# Editing a minibinder against a Shigella flexneri EIIB protein

The starting design is an 82-residue helical minibinder that rests its third and fourth helices against the target, the ascorbate-specific PTS system EIIB component of Shigella flexneri. All structures here are computed models, and all binding outcomes are predicted from them rather than measured.

Target sequence: MTVRILAVCGNGQGSSMIMKMKVDQFLTQSNIDHTVNSCAVGEYKSELSGADIIIASTHIAGEITVTGNKYVVGVRNMLSPADFGPKLLEVIKAHFPQDVK

Starting design: SNEEEIEFALAEFMALIAEYEDDPEKLRKIYRKLIKAFRESGGDREKFLLQAADVLADWADEKGIDDLDPFEDVFDRLYRLL

Computed backbone of the complex, before any changes:
Amino acid sequence: MTVRILAVCGNGQGSSMIMKMKVDQFLTQSNIDHTVNSCAVGEYKSELSGADIIIASTHIAGEITVTGNKYVVGVRNMLSPADFGPKLLEVIKAHFPQDVK
Amino acid sequence: SNEEEIEFALAEFMALIAEYEDDPEKLRKIYRKLIKAFRESGGDREKFLLQAADVLADWADEKGIDDLDPFEDVFDRLYRLL
Repeated sequence: MTVRILAVCGNGQGSSMIMKMKVDQFLTQSNIDHTVNSCAVGEYKSELSGADIIIASTHIAGEITVTGNKYVVGVRNMLSPADFGPKLLEVIKAHFPQDVK
Repeated sequence: SNEEEIEFALAEFMALIAEYEDDPEKLRKIYRKLIKAFRESGGDREKFLLQAADVLADWADEKGIDDLDPFEDVFDRLYRLL
């Protein structure tokens, strides 16, 4: 099984690619079995079916509603592994321990 | 040349930062970090972009900026140029 991360951001393909790469790099270095995708805040509802954890800046996270076994992680700085990493790992270890290698 | 285009994109990056940062010493420090990141990337575009994002993130943390949406266009331009 593989935990599926959805990064929800403002706009722009370059910033989305950077966020995906930083989350992917962090989870790879943390030995987590994962996939990462990103989308704009206006598109997140159509992407929820493929996501277990939704990560976004605190402002955006407050606008996201999920149902079922999905978790929203709000972070102050989406580009900083020091900020998003511990929060993301906390959720993964609590709810998706099978994906921790 | 790719070098001239990258230097132009870095100047655009710094111009955007200067809209939020008034301290010329901090602006020069940020620019030196970006140039160092470019040199250390060794032509690896993804490595450079990730390191540039680290420089921005560190500055944003220090400045207390928690919404980096205004910087998306700068990263999009760098992405397209590299």

On helix 3, binder E46 and L50 lie against target M21, while binder D54 and D61 form salt bridges with target K22 and R76, respectively. On helix 4, binder L68 meets target L79, binder F75 covers target I18, and binder D76 hydrogen-bonds to the backbone of target G14 and S15. Below, residues belong to the binder unless marked as the target's.

(1) K33R, A53S and D61N together are predicted to make the binder superior to the starting design. Where alanine only grazed the surface, S53 packs against target I18 and L79 and hydrogen-bonds to target K22. N61 gives up the salt bridge to target R76 but bonds to target S80 as well as N77. R33 makes no lasting contact. The new hydrogen bonds may outweigh the lost charge pair, and all three edits are kept.

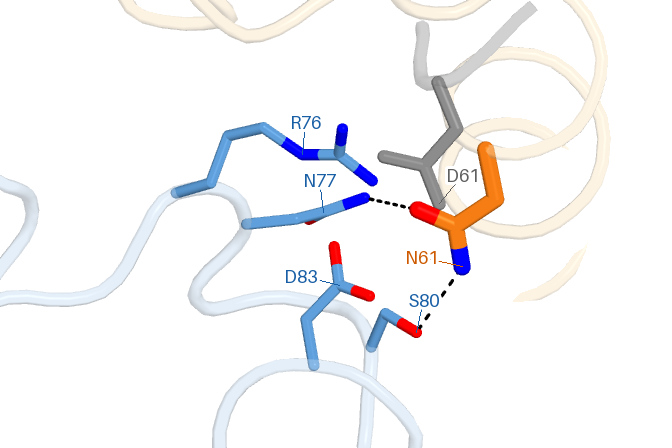
D61N near target R76, N77, S80 and D83, with the old side chain gray, the new one orange and target residues blue. These views use one predicted model apiece and draw its polar contacts as dashes; the text follows the consensus of the predictions, so the two can differ.

(2) With L50M and D73R, predicted binding holds roughly steady. The flexible methionine adds target I18 to leucine's contacts, and R73 just reaches target N11. S53, however, stops packing against target I18 and L79, so gains and losses may cancel. The running best is unchanged.

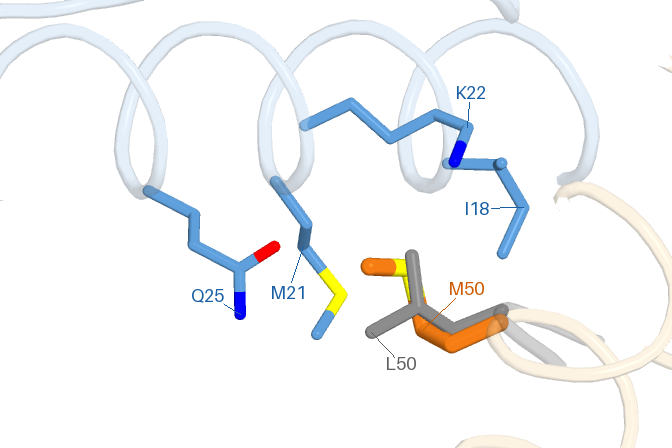
L50M beside target I18, M21, K22 and Q25.

(3) For D73R with F75L, the computed consequence for complex formation is a gain. Unlike the aspartate, the long R73 lies along target N11 and hydrogen-bonds to its backbone. L75 keeps phenylalanine's contact with target I18, and its smaller bulk may let the helices settle differently. Both edits carry forward.

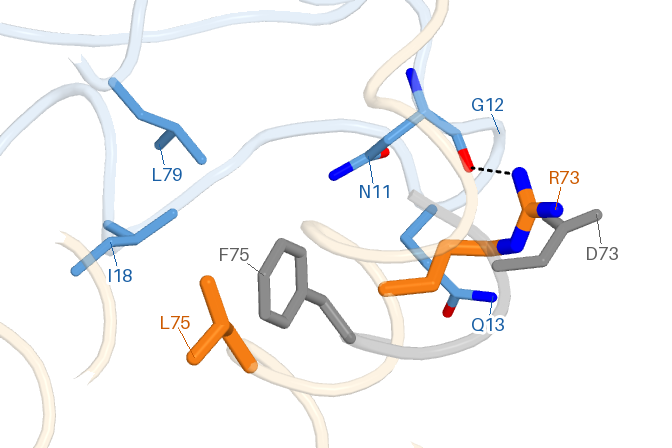
F75L and D73R with target N11, G12, Q13, I18 and L79.

(4) S53N, N61Q and D69A are expected to make the binder far inferior to the running best. No reliable bound arrangement emerges, so the new contacts are unknown. The edits lengthen the side chains that bond to target K22, N77 and S80 and remove a carboxylate beside target G10 and N11, any of which could matter. They are discarded.

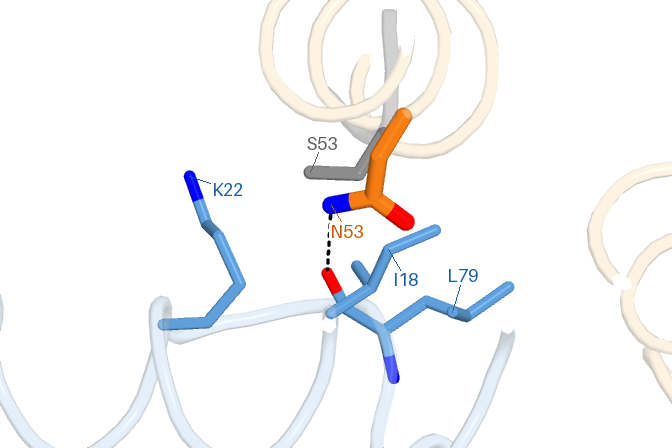
S53N near target I18, K22 and L79.

(5) With N61H and Y79N, predicted binding weakens sharply, and the binder cannot be placed with confidence. A histidine ring may fit poorly where N61 bonds to target N77 and S80, while asparagine offers little of the surface that Y79 lays on target M17 and M21. Neither edit is kept.

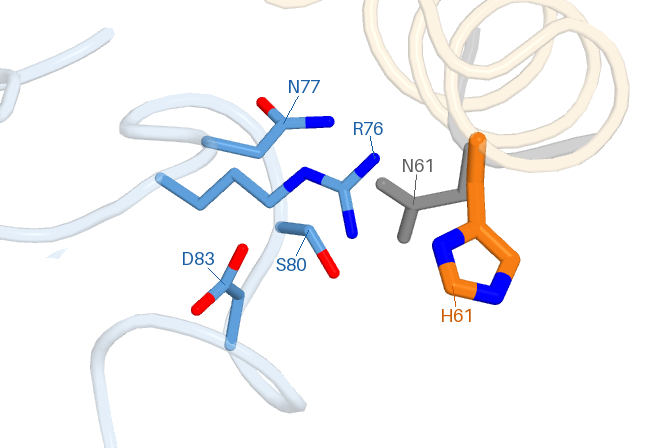
N61H near target R76, N77, S80 and D83.

(6) E5R and A11G make essentially no difference to modelled complex formation. Both sit on helix 1, with no sustained target contact before or after, which probably explains the tolerance. The running best stands.

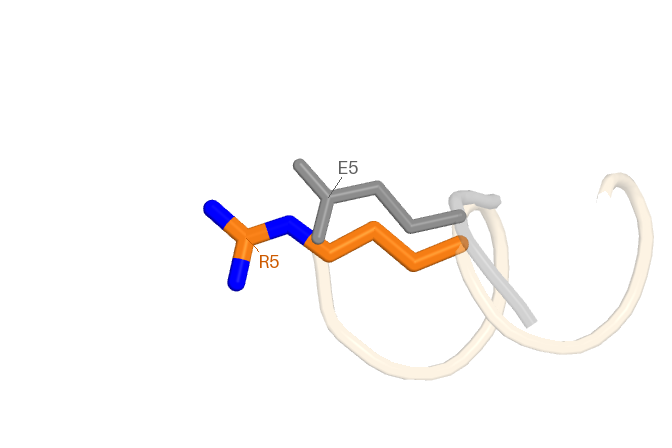
E5R, with no target residue close enough to draw.

(7) In predicted binding, L50Y and D76L leave the candidate far below the running best. Y50 retains leucine's packing partners and adds a hydrogen bond to target Q25. L76 touches target G14 but cannot replace aspartate's bonds to target N11 and the backbone of target M17. Losing that polar anchor is a plausible cause, though the edits are not separated. Both are dropped.

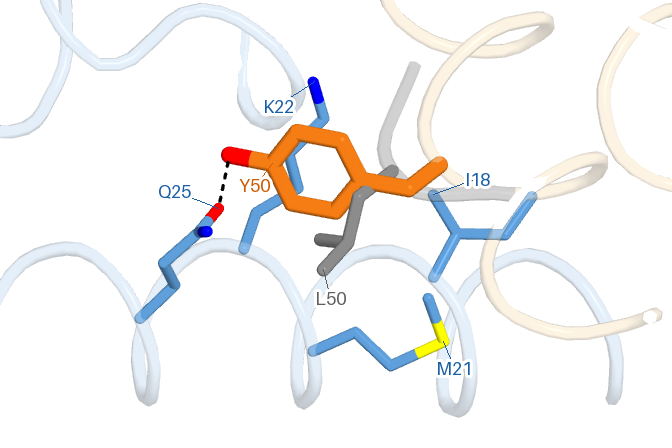
L50Y beside target I18, M21, K22 and Q25.

(8) With L50V, L68F and E72A, computed binding falls steeply, leaving no trustworthy pose. Valine shortens the side chain facing target M21, K22 and Q25, phenylalanine adds bulk by target N77 and L79, and alanine truncates the glutamate that reached target M19. Gaps or crowding could be responsible, and the candidate is set aside.

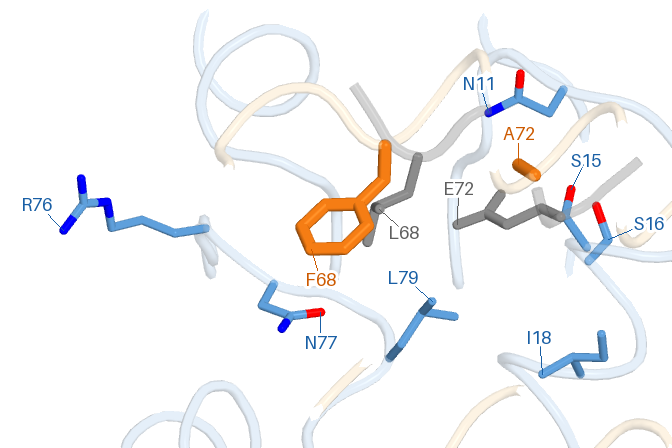
E72A and L68F with target N11, S15, S16, I18, R76, N77 and L79.

(9) The predicted effect of N61D and V74L on complex formation is a loss. The restored aspartate still bonds to target N77 and S80 but no longer packs against the former, and position 74 stays off the interface. A negative charge near target D83 may be less welcome than a neutral amide. Neither edit is retained.

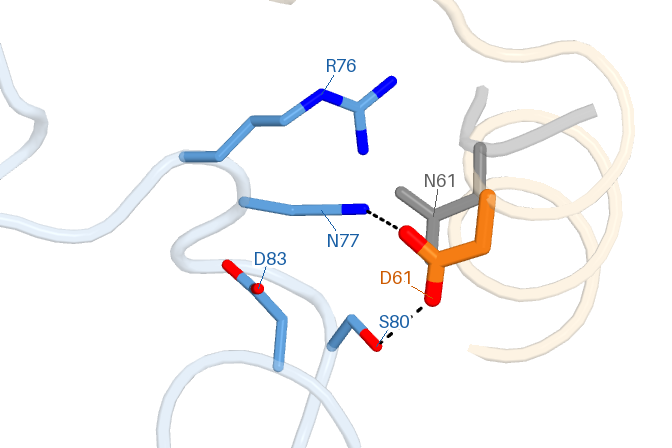
N61D near target R76, N77, S80 and D83.

(10) L50Y and R73H make the binder inferior to the running best in the model. Y50 again bonds to target Q25, while H73 bonds to target N11 but lacks arginine's hold on that residue's backbone. Y79 also loses target M21. Either tyrosine's bulk or histidine's shorter reach could be at fault, and both edits are rejected.

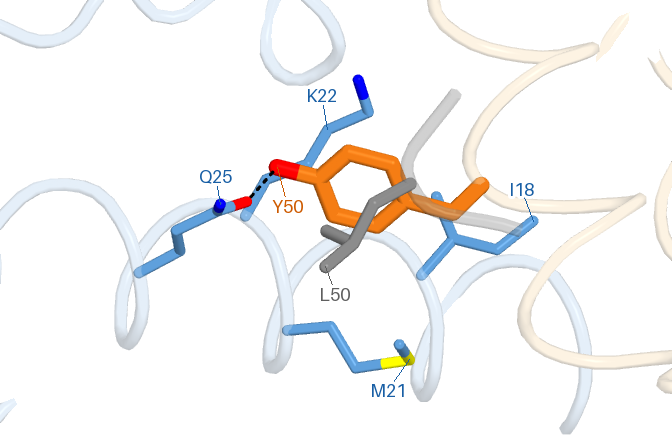
L50Y with target I18, M21, K22 and Q25.

(11) With L50M and D67N, predicted binding improves. M50 trades target Q25 for the nonpolar target I18, a natural partner for methionine. In the loop, N67 brushes target H59 where aspartate had no stable contact, and D69 and E72 gain hydrogen bonds to target H59 and N11, respectively. Because L50M brought no net gain in candidate 2, the loop edit or the changed background may matter. Both edits join the running best.

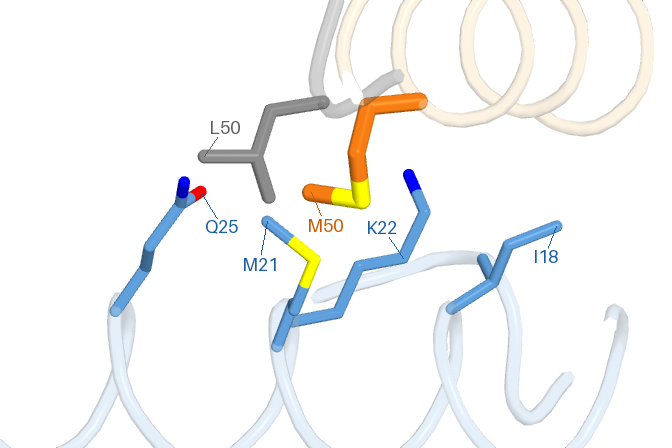
L50M with target I18, M21, K22 and Q25.

(12) For A11G with Y79H, the modelled result is a loss in binding. G11 remains off the interface, while H79 keeps target G14 and M17 but loses target Q13. Since A11G was tolerated in candidate 6, the smaller, more polar ring is the likelier cause. The pair is dropped.

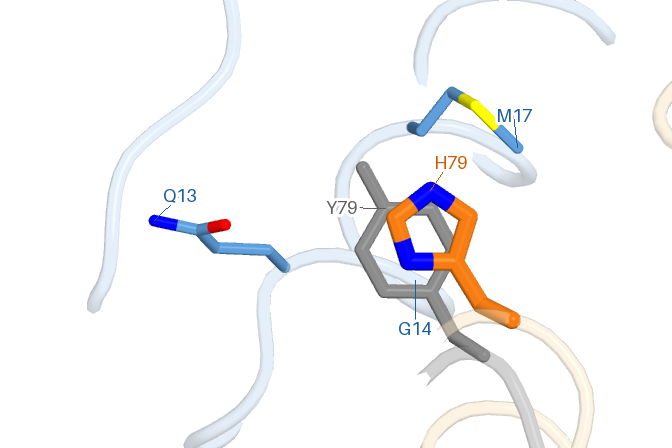
Y79H beside target Q13, G14 and M17.

(13) G64E and Y79F are predicted to make the binder superior to the running best. F79 covers target Q13, G14 and M17 as tyrosine did, and E64, like glycine, only skims target R76. These contacts do not explain the gain, although a less polar ring or longer-range attraction to the arginine might contribute. Both edits are kept.

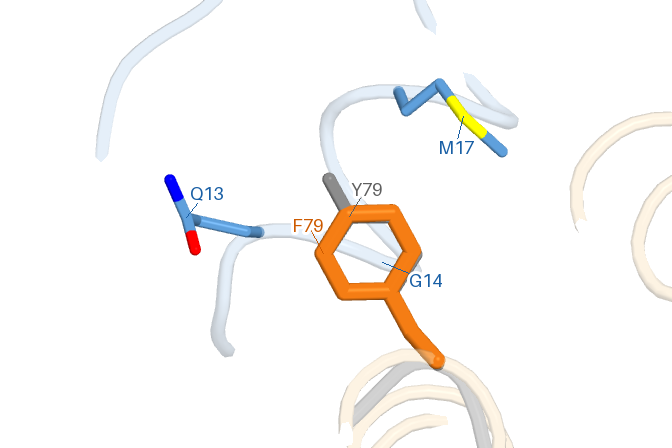
Y79F beside target Q13, G14 and M17.

(14) With I17V and A60I, expected binding weakens greatly. Position 17 stays clear of the target, and I60 adds only a glancing contact with target L79 to alanine's with target N77. Elsewhere, S53, D69 and F79 lose contacts with target I18, H59 and Q13, respectively, which suggests a shift in the binder's own packing. The edits are discarded.

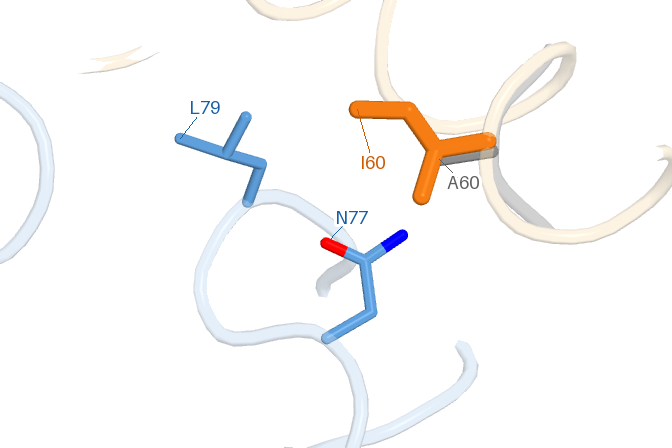
A60I near target N77 and L79.

(15) A60I and D69L bring a computed loss in complex formation. I60 now rests against target N77, while L69 touches target G10 but forfeits aspartate's hydrogen bonds to target N11 and H59. The added packing apparently fails to compensate, and the bulk at position 60 may itself be a cost. The running best stands.

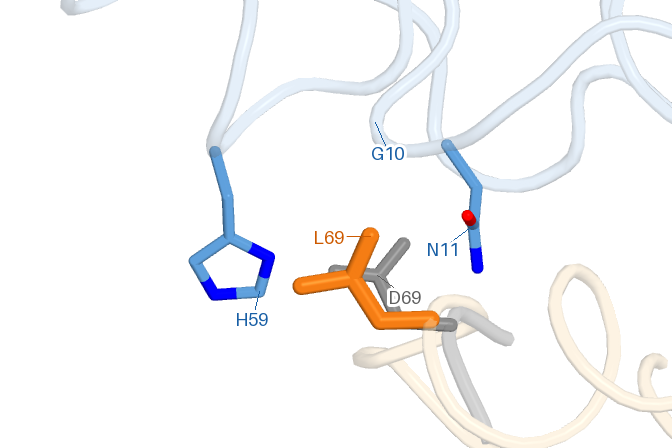
D69L near target G10, N11 and H59.

(16) E46D and L68R are predicted to make the binder far inferior to the running best, with no dependable placement on the target. Aspartate shortens the side chain lying on target M17 and M21, and arginine puts a charge where leucine met the hydrophobic target L79. Either could disrupt packing, and neither is kept.

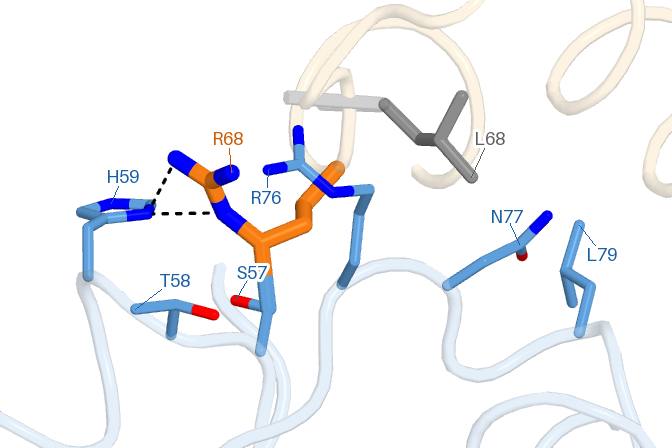
L68R with target S57, T58, H59, R76, N77 and L79.

(17) With S53N and E72L, modelled binding weakens severely. Both new side chains pack against the target, but position 53 loses its hydrogen bond to target K22 and position 72 its bond to target N11. L75 also leaves target I18. Both candidates containing S53N fare very poorly, which suggests, without isolating the edit, that this site prefers a small residue. The edits are rejected.

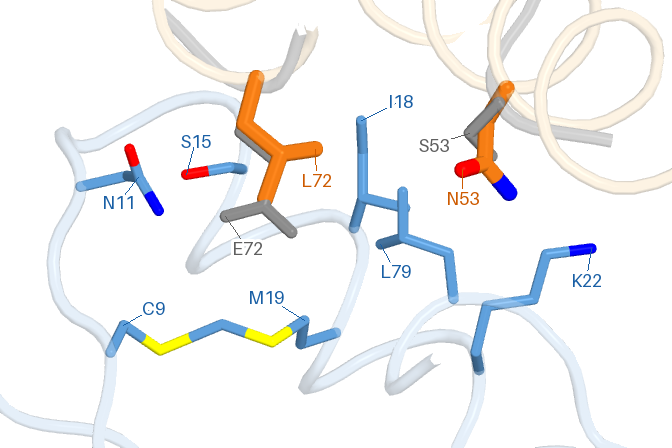
E72L and S53N with target C9, N11, S15, I18, M19, K22 and L79.

The overall best is candidate 13, which carries K33R, L50M, A53S, D61N, G64E, D67N, D73R, F75L and Y79F. It is predicted to bind far better than the starting design, with a confidently modelled interface.

Final design: SNEEEIEFALAEFMALIAEYEDDPEKLRKIYRRLIKAFRESGGDREKFLMQASDVLADWANEKEIDNLDPFERVLDRLFRLL

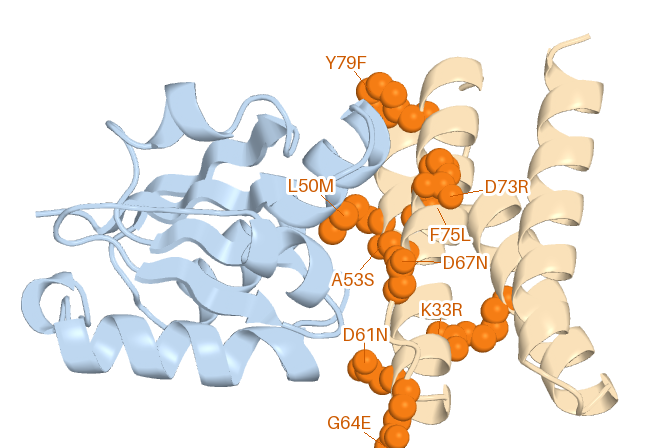
The final complex, with the target pale blue, the binder pale orange and side chains that differ from the start as orange spheres.

Against this target, the predictions favor nonpolar packing bordered by well-placed polar groups, though preferences at single positions are inferred from grouped edits. The packing comes from methionine at binder position 50 and leucines at 49 and 75 around target I18, leucines at 56 and 68 on target L79, and phenylalanine at 79 and the long E46 side chain on target M17.

The favored polar groups are a small serine at 53 and aspartate at 54 for target K22, a neutral asparagine at 61 for target N77 and S80, and aspartate at 66 for target R76. Acidic side chains at 69, 72 and 76 hydrogen-bond along the target stretch from N11 to S15, with arginine favored nearby at 73. The predictions argue against replacing those three acids with nonpolar residues, enlarging positions 53, 60 or 61, placing tyrosine at 50, adding charge or bulk at 68, or making position 79 smaller and more polar.